# Mutations in an antibody Fv modelled against a Proteus DUF2732 domain-containing protein

The target is a DUF2732 domain-containing protein from Proteus.

Target sequence: MTFICQDFLYLIIRGLIMSKESDVTDLINAVREDERKSRAVFYAVRLHSLISKITSEQMERPEIVQLVEGEIENIEHQAQEWNYV

Starting Fv, numbered sequentially along each chain: VH: QVQLVQSGAEVKKPGSSVKVSCKASGGSISRLVIGWVRQAPGQGLEWVGSVQPQSGLANYARKFQGRVTITADKSSNIAYMELTSLRFEDTAVYYCARLKPSLLKGIPGGLNMDIDVWGQGTTVTVSS VL: QSALTQPPSASGSPGQSVTISCTGTYNDIGGYNSVSWYQQHAGKVPKLMIFEDSKRPSGVPDRFSGSKSGNTASLTVSGLQAEDEADYYCSSFLRNEFVIVFGGGTKLTVL

This is the structural model for those sequences.
């Protein structure tokens, strides 16, 4: 026969519930952190590559504007593709 | 998981061009950075350049600027490297590579790149 | 034309430790770059052994270790085994030029 009283059972259930909520919160935070890092890396790659190309080709202002406008368009398109639903 | 499979060996004459292909399997190339490295017989590794397939933006090592074109076709999942005006010293094994970018902690603008997947290599022989 | 200087060869007996150096400048090693190391067995494709100066990819034994001080990076192979006989290349990514530079390579011989 179990000797579990209401107070003791309540403490056990509370501990289990808080543990589950903490695990879910930790998982959500880990996923959000991973997404932020991936986006930061993505933009860093695009910007460093773009700067290097502008410099190595010694582009004039009209060429730079066209290149940057093209990359803005590409980034906006790719941001829409990151929506999974 | 991503594997890179390259086109077969090529024998070319000086002054001609070669186009090497690199097909990815196990994942899309569209969000990757695909690089090219060569190795002449008995020599070390030499960087050629890279492409970002999603934008088509390519960057070349200064030595190859003007002779190399690196492209990608997202729909076929294939990257290409074309080298023109071939010389005898262009005889080498050409590797395609997946670059893994990362940001170095505590360094503003600390972009880094490593090669974590290599193709099997394509031997290009320039011979008269 | 390699930007990074490595000794052309290194050797050791089984069970010993060997250190391979990779020397560059402030702009490619010492300042704000990280160093990677690649192993290449004869006739094989290269394999990443060390990244971010000292980190190992999954599956690389911990007897491979990397470090960096000033403009010099080092790869140490402890407990040398016959299968460690290969060519080793250091590399760095130059973000302003958006290129990778390699060392000239070191041929490691296990005696």
């Amino acid at each position: 026969m179990t000797f579990i009283c209401q107070d003791f059972l309540y403490l056990i259930i509370r501990g289990l519930i808080m543990s589950k909520e903490s695990d879910v919160t930790d998982l959500i935070n880990a996923v959000r952190e991973d997404e932020r890092k991936s986006r930061a890396v993505f933009y860093a790659v695009r910007l460093h590559s773009l700067i290097s190309k502008i410099t190595s080709e010694q582009m004039e202002r009209p060429e730079i504007v066209q290149l940057v406008e093209g990359e803005i368009e590409n980034i906006e398109h790719q941001a829409q593709e990151w929506n999974y639903v | 998981q991503v594997q890179l499979v390259q086109s077969g060996a090529e024998v070319k004459k000086p002054g001609s061009s070669v186009k090497v292909s690199c097909k990815a399997s196990g994942g899309s190339i569209s969000r990757l950075v695909i690089g090219w490295v060569r190795q002449a017989p008995g020599q070390g590794l030499e960087w050629v350049g890279s492409v970002q397939p999603q934008s088509g933006l390519a960057n070349y090592a200064r030595k190859f600027q003007g002779r190399v074109t690196i492209t990608a076709d997202k729909s076929s999942n294939i990257a290409y490297m074309e080298l023109t005006s071939l010389r005898f010293e262009d005889t080498a094994v050409y590797y395609c590579a997946r670059l893994k970018p990362s940001l170095l902690k505590g360094i503003p603008g600390g972009l880094n790149m490593d090669i974590d997947v290599w193709g099997q290599g394509t031997t290009v022989t320039v011979s008269s | 034309q390699s930007a990074l200087t490595q000794p052309p060869s290194a050797s050791g007996s089984p069970g010993q430790s060997v250190t391979i150096s990779c020397t560059g400048t402030y702009n490619d090693i010492g300042g704000y770059n990280s160093v990677s190391w690649y192993q290449q067995h004869a006739g094989k494709v290269p394999k990443l052994m060390i990244f971010e100066d000292s980190k190992r990819p999954s599956g690389v034994p911990d007897r491979f270790s990397g470090s960096k001080s000033g403009n010099t990076a080092s790869l140490t192979v402890s407990g040398l085994q016959a299968e460690d006989e290969a060519d080793y290349y250091c590399s760095s990514f130059l973000r302003n030029e958006f290129v990778i530079v390699f060392g000239g390579g070191t041929k490691l011989t296990v005696l």

All structures and all effects of mutation described here come from computational prediction, and none has been measured.

1. Per the model, VH p.Leu57Arg probably lowers affinity for the target sharply. In the starting design, which is the first parent, this CDR-H2 leucine lies against the target's Ser49, Leu50 and Lys53. The variant has no reliable pose, so its contacts are unknown. Arginine plausibly suits the site poorly because it replaces a compact hydrophobic group and brings positive charge near the target's lysine.

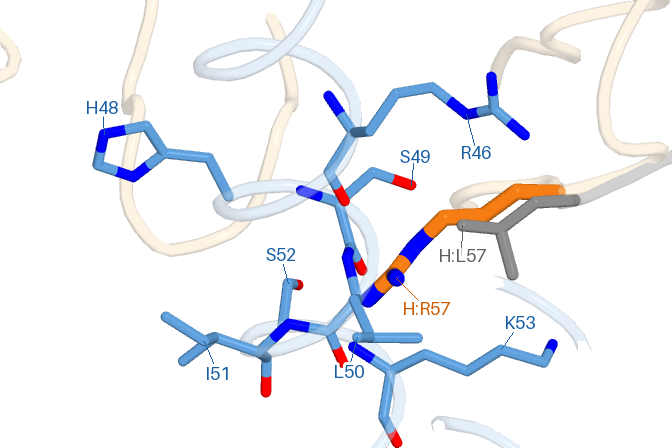
VH p.Leu57Arg laid onto the parent's pose near target Ser49, Leu50 and Lys53, with the old side chain gray, the new one orange and target residues blue. Dashes in these pictures mark polar contacts in a single prediction; only those that persist from model to model count as bonds in the text.

2. The predicted binding outcome for VH p.Gln52Tyr/p.Leu111Val, relative to the parent, is a large loss. VH Gln52 in CDR-H2 hydrogen-bonds to target Arg46 and Ser49 and touches Val45, while VH Leu111 in CDR-H3 covers target Ala44, Val45 and His48. The model cannot place the variant with confidence. Tyrosine may be too bulky to reproduce the amide's bonds, or valine too short to cover its patch.

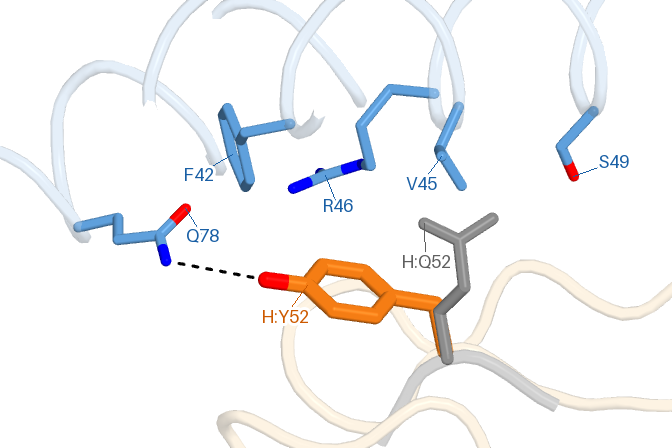
VH p.Gln52Tyr with target Phe42, Val45, Arg46, Ser49 and Gln78.

3. In brief, VH p.Leu111Glu / VL p.Phe98Asp is predicted to be much worse. VL Phe98 in CDR-L3 rests on target Val45, His48 and Ser49, sharing part of the helix face with VH Leu111. No dependable pose emerges. Both mutations put a carboxylate where a hydrophobic side chain sits, and the cost of shielding those charges from water is a likely explanation.

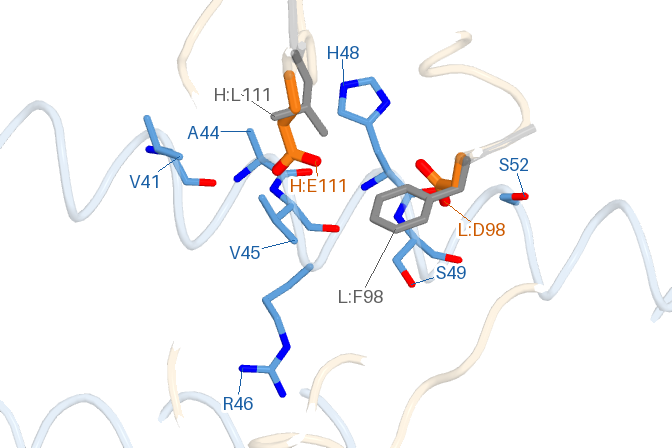
VH p.Leu111Glu / VL p.Phe98Asp laid onto the parent's pose around target Ala44, Val45, His48 and Ser49.

4. According to the model, VH p.Gln54Tyr / VL p.Phe98Ser probably weakens binding. VH Gln54 in CDR-H2 lies along target Gln78 and hydrogen-bonds to it and to Glu81. The variant's position is uncertain. Tyrosine may disturb this polar pairing, and serine offers little to replace the ring of VL Phe98, but the two effects cannot be separated.

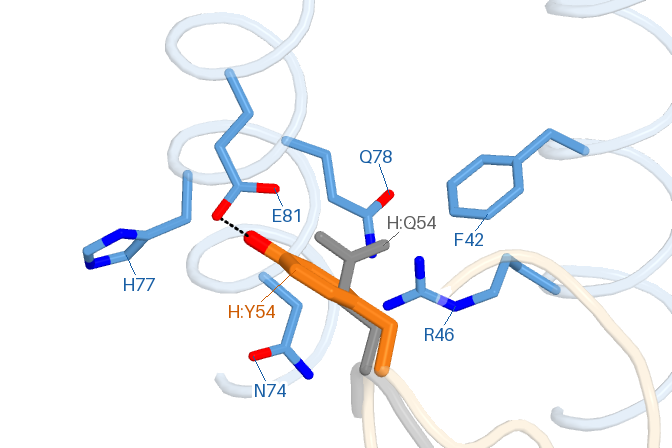
VH p.Gln54Tyr with target Phe42, Arg46, Gln78 and Glu81.

5. For VH p.Arg31Pro/p.Asn59Thr, the computed outcome against the parent is a loss. VH Arg31 in CDR-H1 leans on target Trp82, and VH Asn59 in CDR-H2 hydrogen-bonds to both the side chain and the backbone of target Ser49. The variant does not settle into a credible pose. Proline could distort its loop, while threonine lacks the reach and the paired donor and acceptor of an amide.

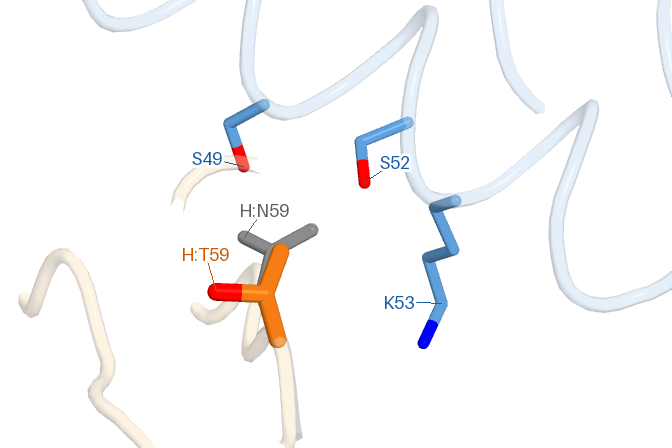
VH p.Asn59Thr laid onto the parent's pose beside target Ser49, Ser52 and Lys53.

6. In a word, the prediction for VH p.Leu57Phe / VL p.Phe98Met is worse. Both positions flank target Ser49 and both stay hydrophobic, yet the model finds no convincing arrangement. Shape therefore seems to matter as well: phenylalanine may crowd the space beside target Leu50, or flexible methionine may be a poor substitute for a flat ring.

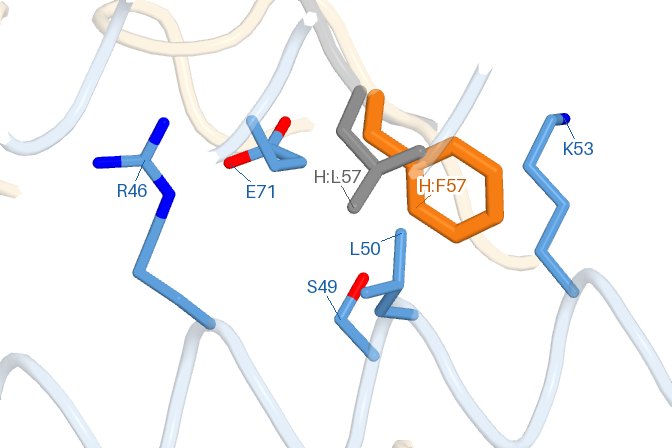
VH p.Leu57Phe laid onto the parent's pose near target Ser49, Leu50 and Lys53.

7. The model indicates that VH p.Leu103Tyr/p.Leu111Tyr probably raises affinity. In CDR-H3, VH Tyr103 keeps the leucine's contact with target Val41 and exchanges Ala40 for Lys37. VH Tyr111 still covers target Ala44, Val45 and His48, extends to Val41, and adds a hydrogen bond to His48. Broad rings with polar tips appear to suit this hydrophobic patch and its polar rim, although neither mutation is tested alone. The gain comes even though VH Gln52 and VH Pro101 lose contact with target Val45, and the backbone of VH Ala58 loses its hydrogen bond to target Lys53. This variant becomes the parent.

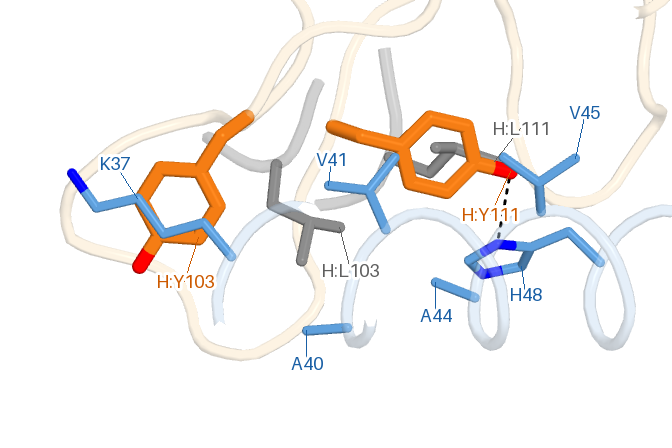
VH p.Leu103Tyr/p.Leu111Tyr with target Lys37, Ala40, Val41, Ala44, Val45 and His48.

8. Against the new parent, the predicted outcome for VH p.Pro101Arg/p.Tyr111Asn is a heavy loss. VH Pro101 sits on target Val41 and may also stiffen CDR-H3, whereas arginine is flexible and charged. Asparagine can form hydrogen bonds but has little of the nonpolar surface of VH Tyr111. With no trustworthy pose available, lost hydrophobic packing is only a likely cause.

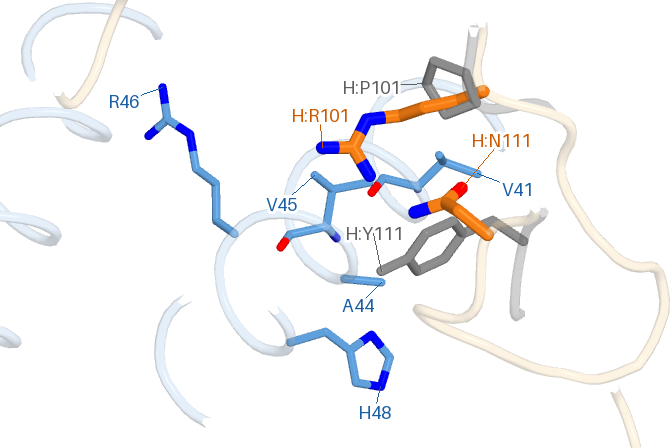
VH p.Pro101Arg/p.Tyr111Asn laid onto the parent's pose near target Val41, Ala44, Val45 and His48.

9. Summed up, VH p.Tyr111Leu / VL p.Glu97Asp is expected to bind far worse, and its pose is unresolved. Leucine cannot make the tyrosine's hydrogen bond to target His48. VL Glu97 in CDR-L3 bonds to target Ser52 through its backbone, which aspartate could in principle retain. Because the starting design accommodates VH Leu111, these contacts do not readily explain the size of the drop.

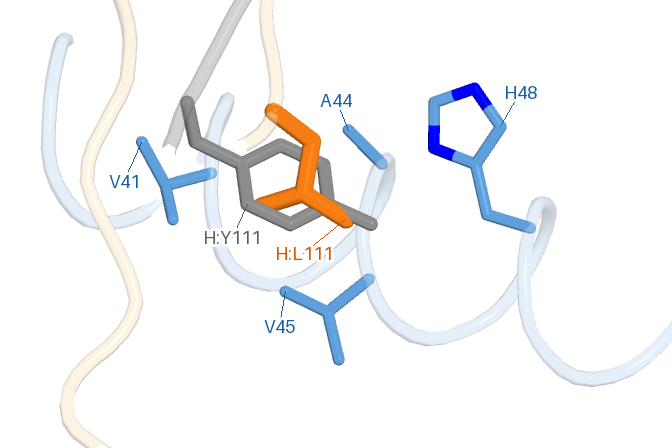
VH p.Tyr111Leu laid onto the parent's pose over target Val41, Ala44, Val45 and His48.

10. Per the model, VH p.Lys105Glu / VL p.Asn96Thr probably strengthens binding. VH Lys105 in CDR-H3 has no persistent contact with the target, but glutamate there forms a salt bridge with target Lys37. VL residue 96 in CDR-L3 only grazes target His48, Ile51 and Ser52, before and after. The charge reversal offers the more visible explanation, though a contribution from the threonine cannot be excluded. Both mutations pass into the new parent.

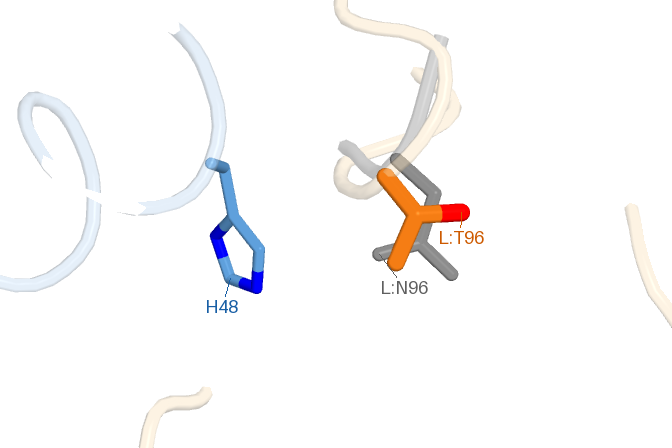
VL p.Asn96Thr beside target His48.

11. The computed binding outcome for VH p.Arg31Asn is essentially no change. In the current parent, VH Arg31 forms a salt bridge with target Glu81, while asparagine hydrogen-bonds to target Gln78 instead. One polar interaction seems to compensate for the other, suggesting that positive charge is dispensable here. The parent keeps its arginine.

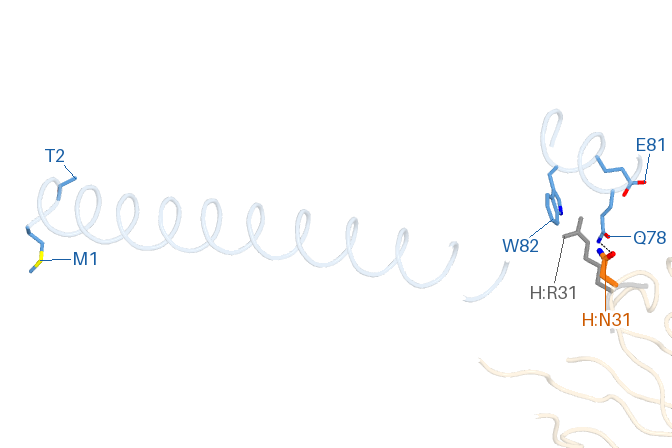
VH p.Arg31Asn with target Gln78, Glu81 and Trp82.

12. The one-word verdict on VL p.Glu97Tyr, as modelled, is worse. Glutamate and tyrosine make the same backbone hydrogen bond to target Ser52, and the ring gains no contact of its own. The contacts do not account for the decline.

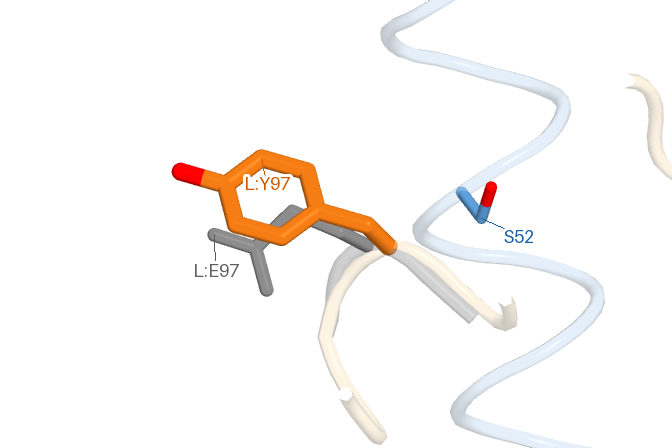
VL p.Glu97Tyr beside target Ser52.

13. By the model's estimate, VH p.Arg31Asn/p.Asn59Ser probably reduces affinity. VH Asn31 again trades the salt bridge to target Glu81 for a hydrogen bond to Gln78. VH Asn59 in the parent bonds to target Ser49 and Ser52, but the shorter serine keeps only Ser52, and VH Leu57 also loses contact with target Lys53. Since VH p.Arg31Asn alone is neutral in round 11, the loss points to position 59 and its hold on target Ser49.

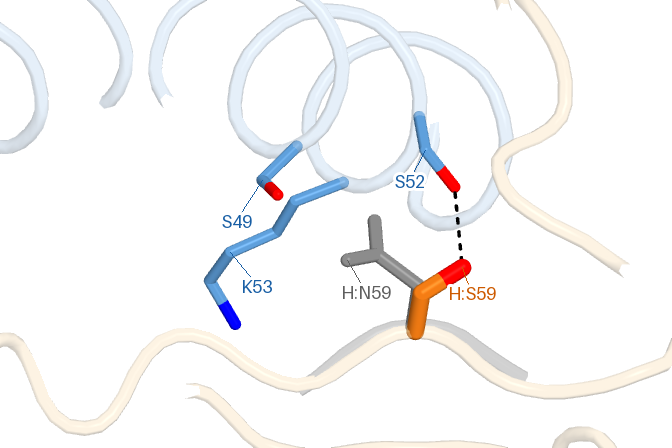
VH p.Asn59Ser with target Ser49, Ser52 and Lys53.

14. With the parent as reference, the predicted outcome for VH p.Ala58Pro/p.Tyr111Asp is a large loss. VH Ala58 only brushes target Lys53, but proline could reshape CDR-H2 between the contact residues VH Leu57 and VH Asn59. Aspartate replaces the ring over target Val41, Ala44 and Val45 with a charge. No reliable pose results, as with the other polar, non-aromatic replacements at VH 111 in rounds 3 and 8.

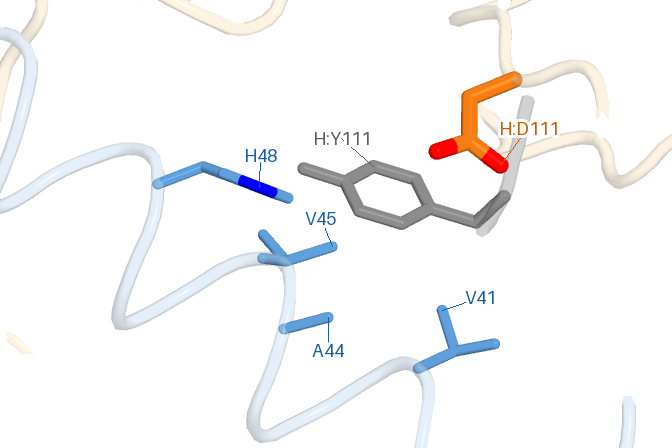
VH p.Tyr111Asp laid onto the parent's pose over target Val41, Ala44, Val45 and His48.

15. Put briefly, VH p.Arg31Phe / VL p.Phe98Leu is computed to be much worse, and the model cannot position it securely. Phenylalanine at VH 31 can neither pair with target Glu81 nor offer the substitute hydrogen bond that asparagine does. Leucine at VL 98 removes the aromatic face from target Val45, His48 and Ser49. Every replacement of VL Phe98 accompanies a predicted loss, though always alongside another mutation.

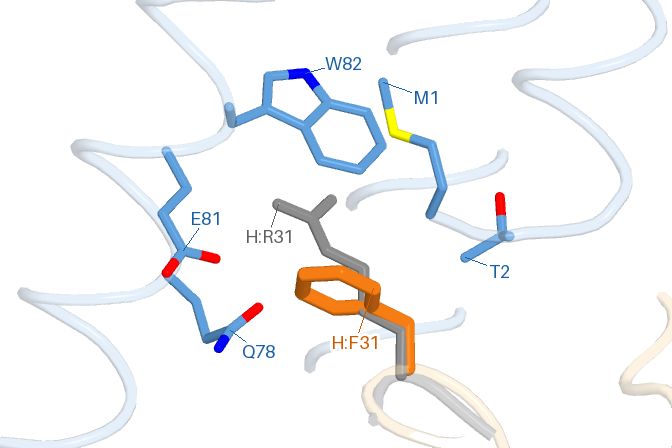
VH p.Arg31Phe laid onto the parent's pose near target Gln78, Glu81 and Trp82.

16. The model suggests that VH p.Gln54Ile/p.Tyr111Leu probably lowers affinity. VH Ile54 keeps the glutamine's contact with target Gln78, bonds to it through the backbone, and reaches Phe42 and Arg46. VH Leu111 retains target Val45 and His48 but gives up Val41, Ala44 and the hydrogen bond. Elsewhere, VH Arg31, Gln52 and Ala58 gain contacts with target Phe42, Arg46 and Lys53, respectively. However, VH Ser55 leaves target Asn74, and VH Tyr103 and Glu105 both release target Lys37. The added contacts apparently fail to offset the looser grip of CDR-H3.

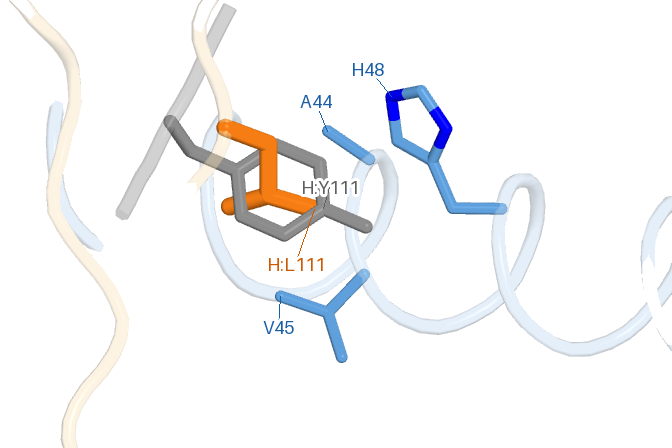
VH p.Tyr111Leu, with the parent laid onto the new pose, near target Ala44, Val45 and His48.

17. The predicted binding outcome for VH p.Ser55Asp, compared with the parent, is a gain. The CDR-H2 serine simply touches target Asn74. Aspartate hydrogen-bonds to that residue and forms a salt bridge with target Arg46, which VH Leu57 now also contacts. These interactions seem to outweigh any repulsion from nearby target Glu71. The mutation is carried forward.

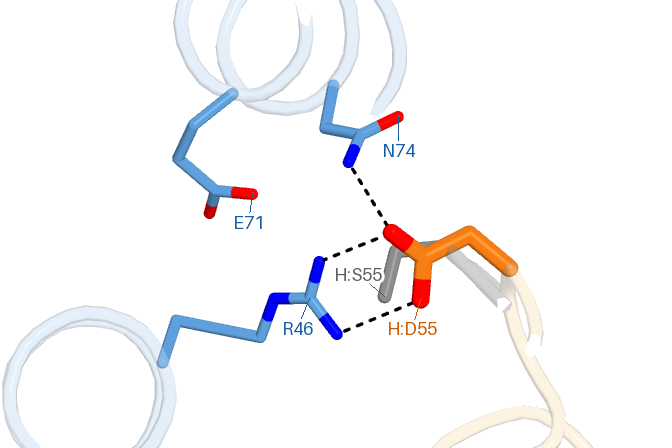
VH p.Ser55Asp with target Arg46, Glu71 and Asn74.

The best design overall is that of round 17, which carries VH p.Ser55Asp/p.Leu103Tyr/p.Lys105Glu/p.Leu111Tyr / VL p.Asn96Thr. It is predicted to bind far better than the starting Fv, with moderate confidence in the modelled interface.

Final Fv: VH: QVQLVQSGAEVKKPGSSVKVSCKASGGSISRLVIGWVRQAPGQGLEWVGSVQPQDGLANYARKFQGRVTITADKSSNIAYMELTSLRFEDTAVYYCARLKPSYLEGIPGGYNMDIDVWGQGTTVTVSS VL: QSALTQPPSASGSPGQSVTISCTGTYNDIGGYNSVSWYQQHAGKVPKLMIFEDSKRPSGVPDRFSGSKSGNTASLTVSGLQAEDEADYYCSSFLRTEFVIVFGGGTKLTVL

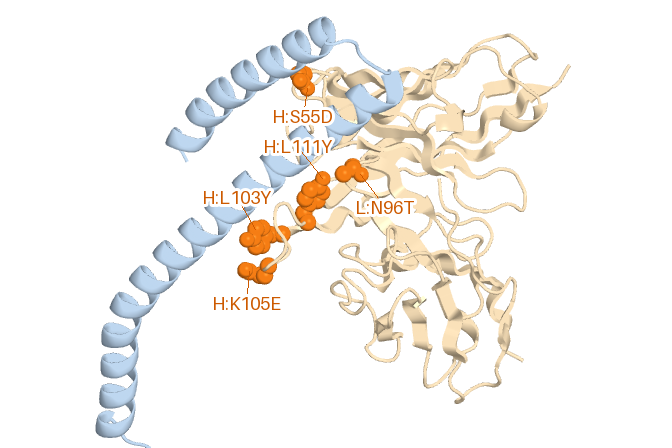
The whole final complex, with the target pale blue, the binder pale orange and the side chains that differ from the start as orange spheres.

The predictions favor a binder that covers the target's helical face at Val41, Ala44, Val45, His48 and Ser49 with aromatic side chains. VH Tyr103, VH Tyr111 and VL Phe98 provide this cover, supported by VH Pro101 and VH Met113, with VH Leu57 against target Leu50. At the edges, they favor acidic residues facing basic ones: VH Asp55 opposite target Arg46, the only gain traced to a single mutation, and VH Glu105 opposite target Lys37. Amides at VH 52, 54 and 59 supply hydrogen bonds to target Arg46, Ser49, Ser52 and Gln78, and VH 31 accepts either arginine or asparagine.

The predictions disfavor arginine at VH 57, tyrosine at VL 97 and a shorter side chain at VH 59. On the less direct evidence of paired mutations, they also argue against small or charged residues at VH 111, removal of the ring at VL 98, and new prolines at VH 31 or VH 58.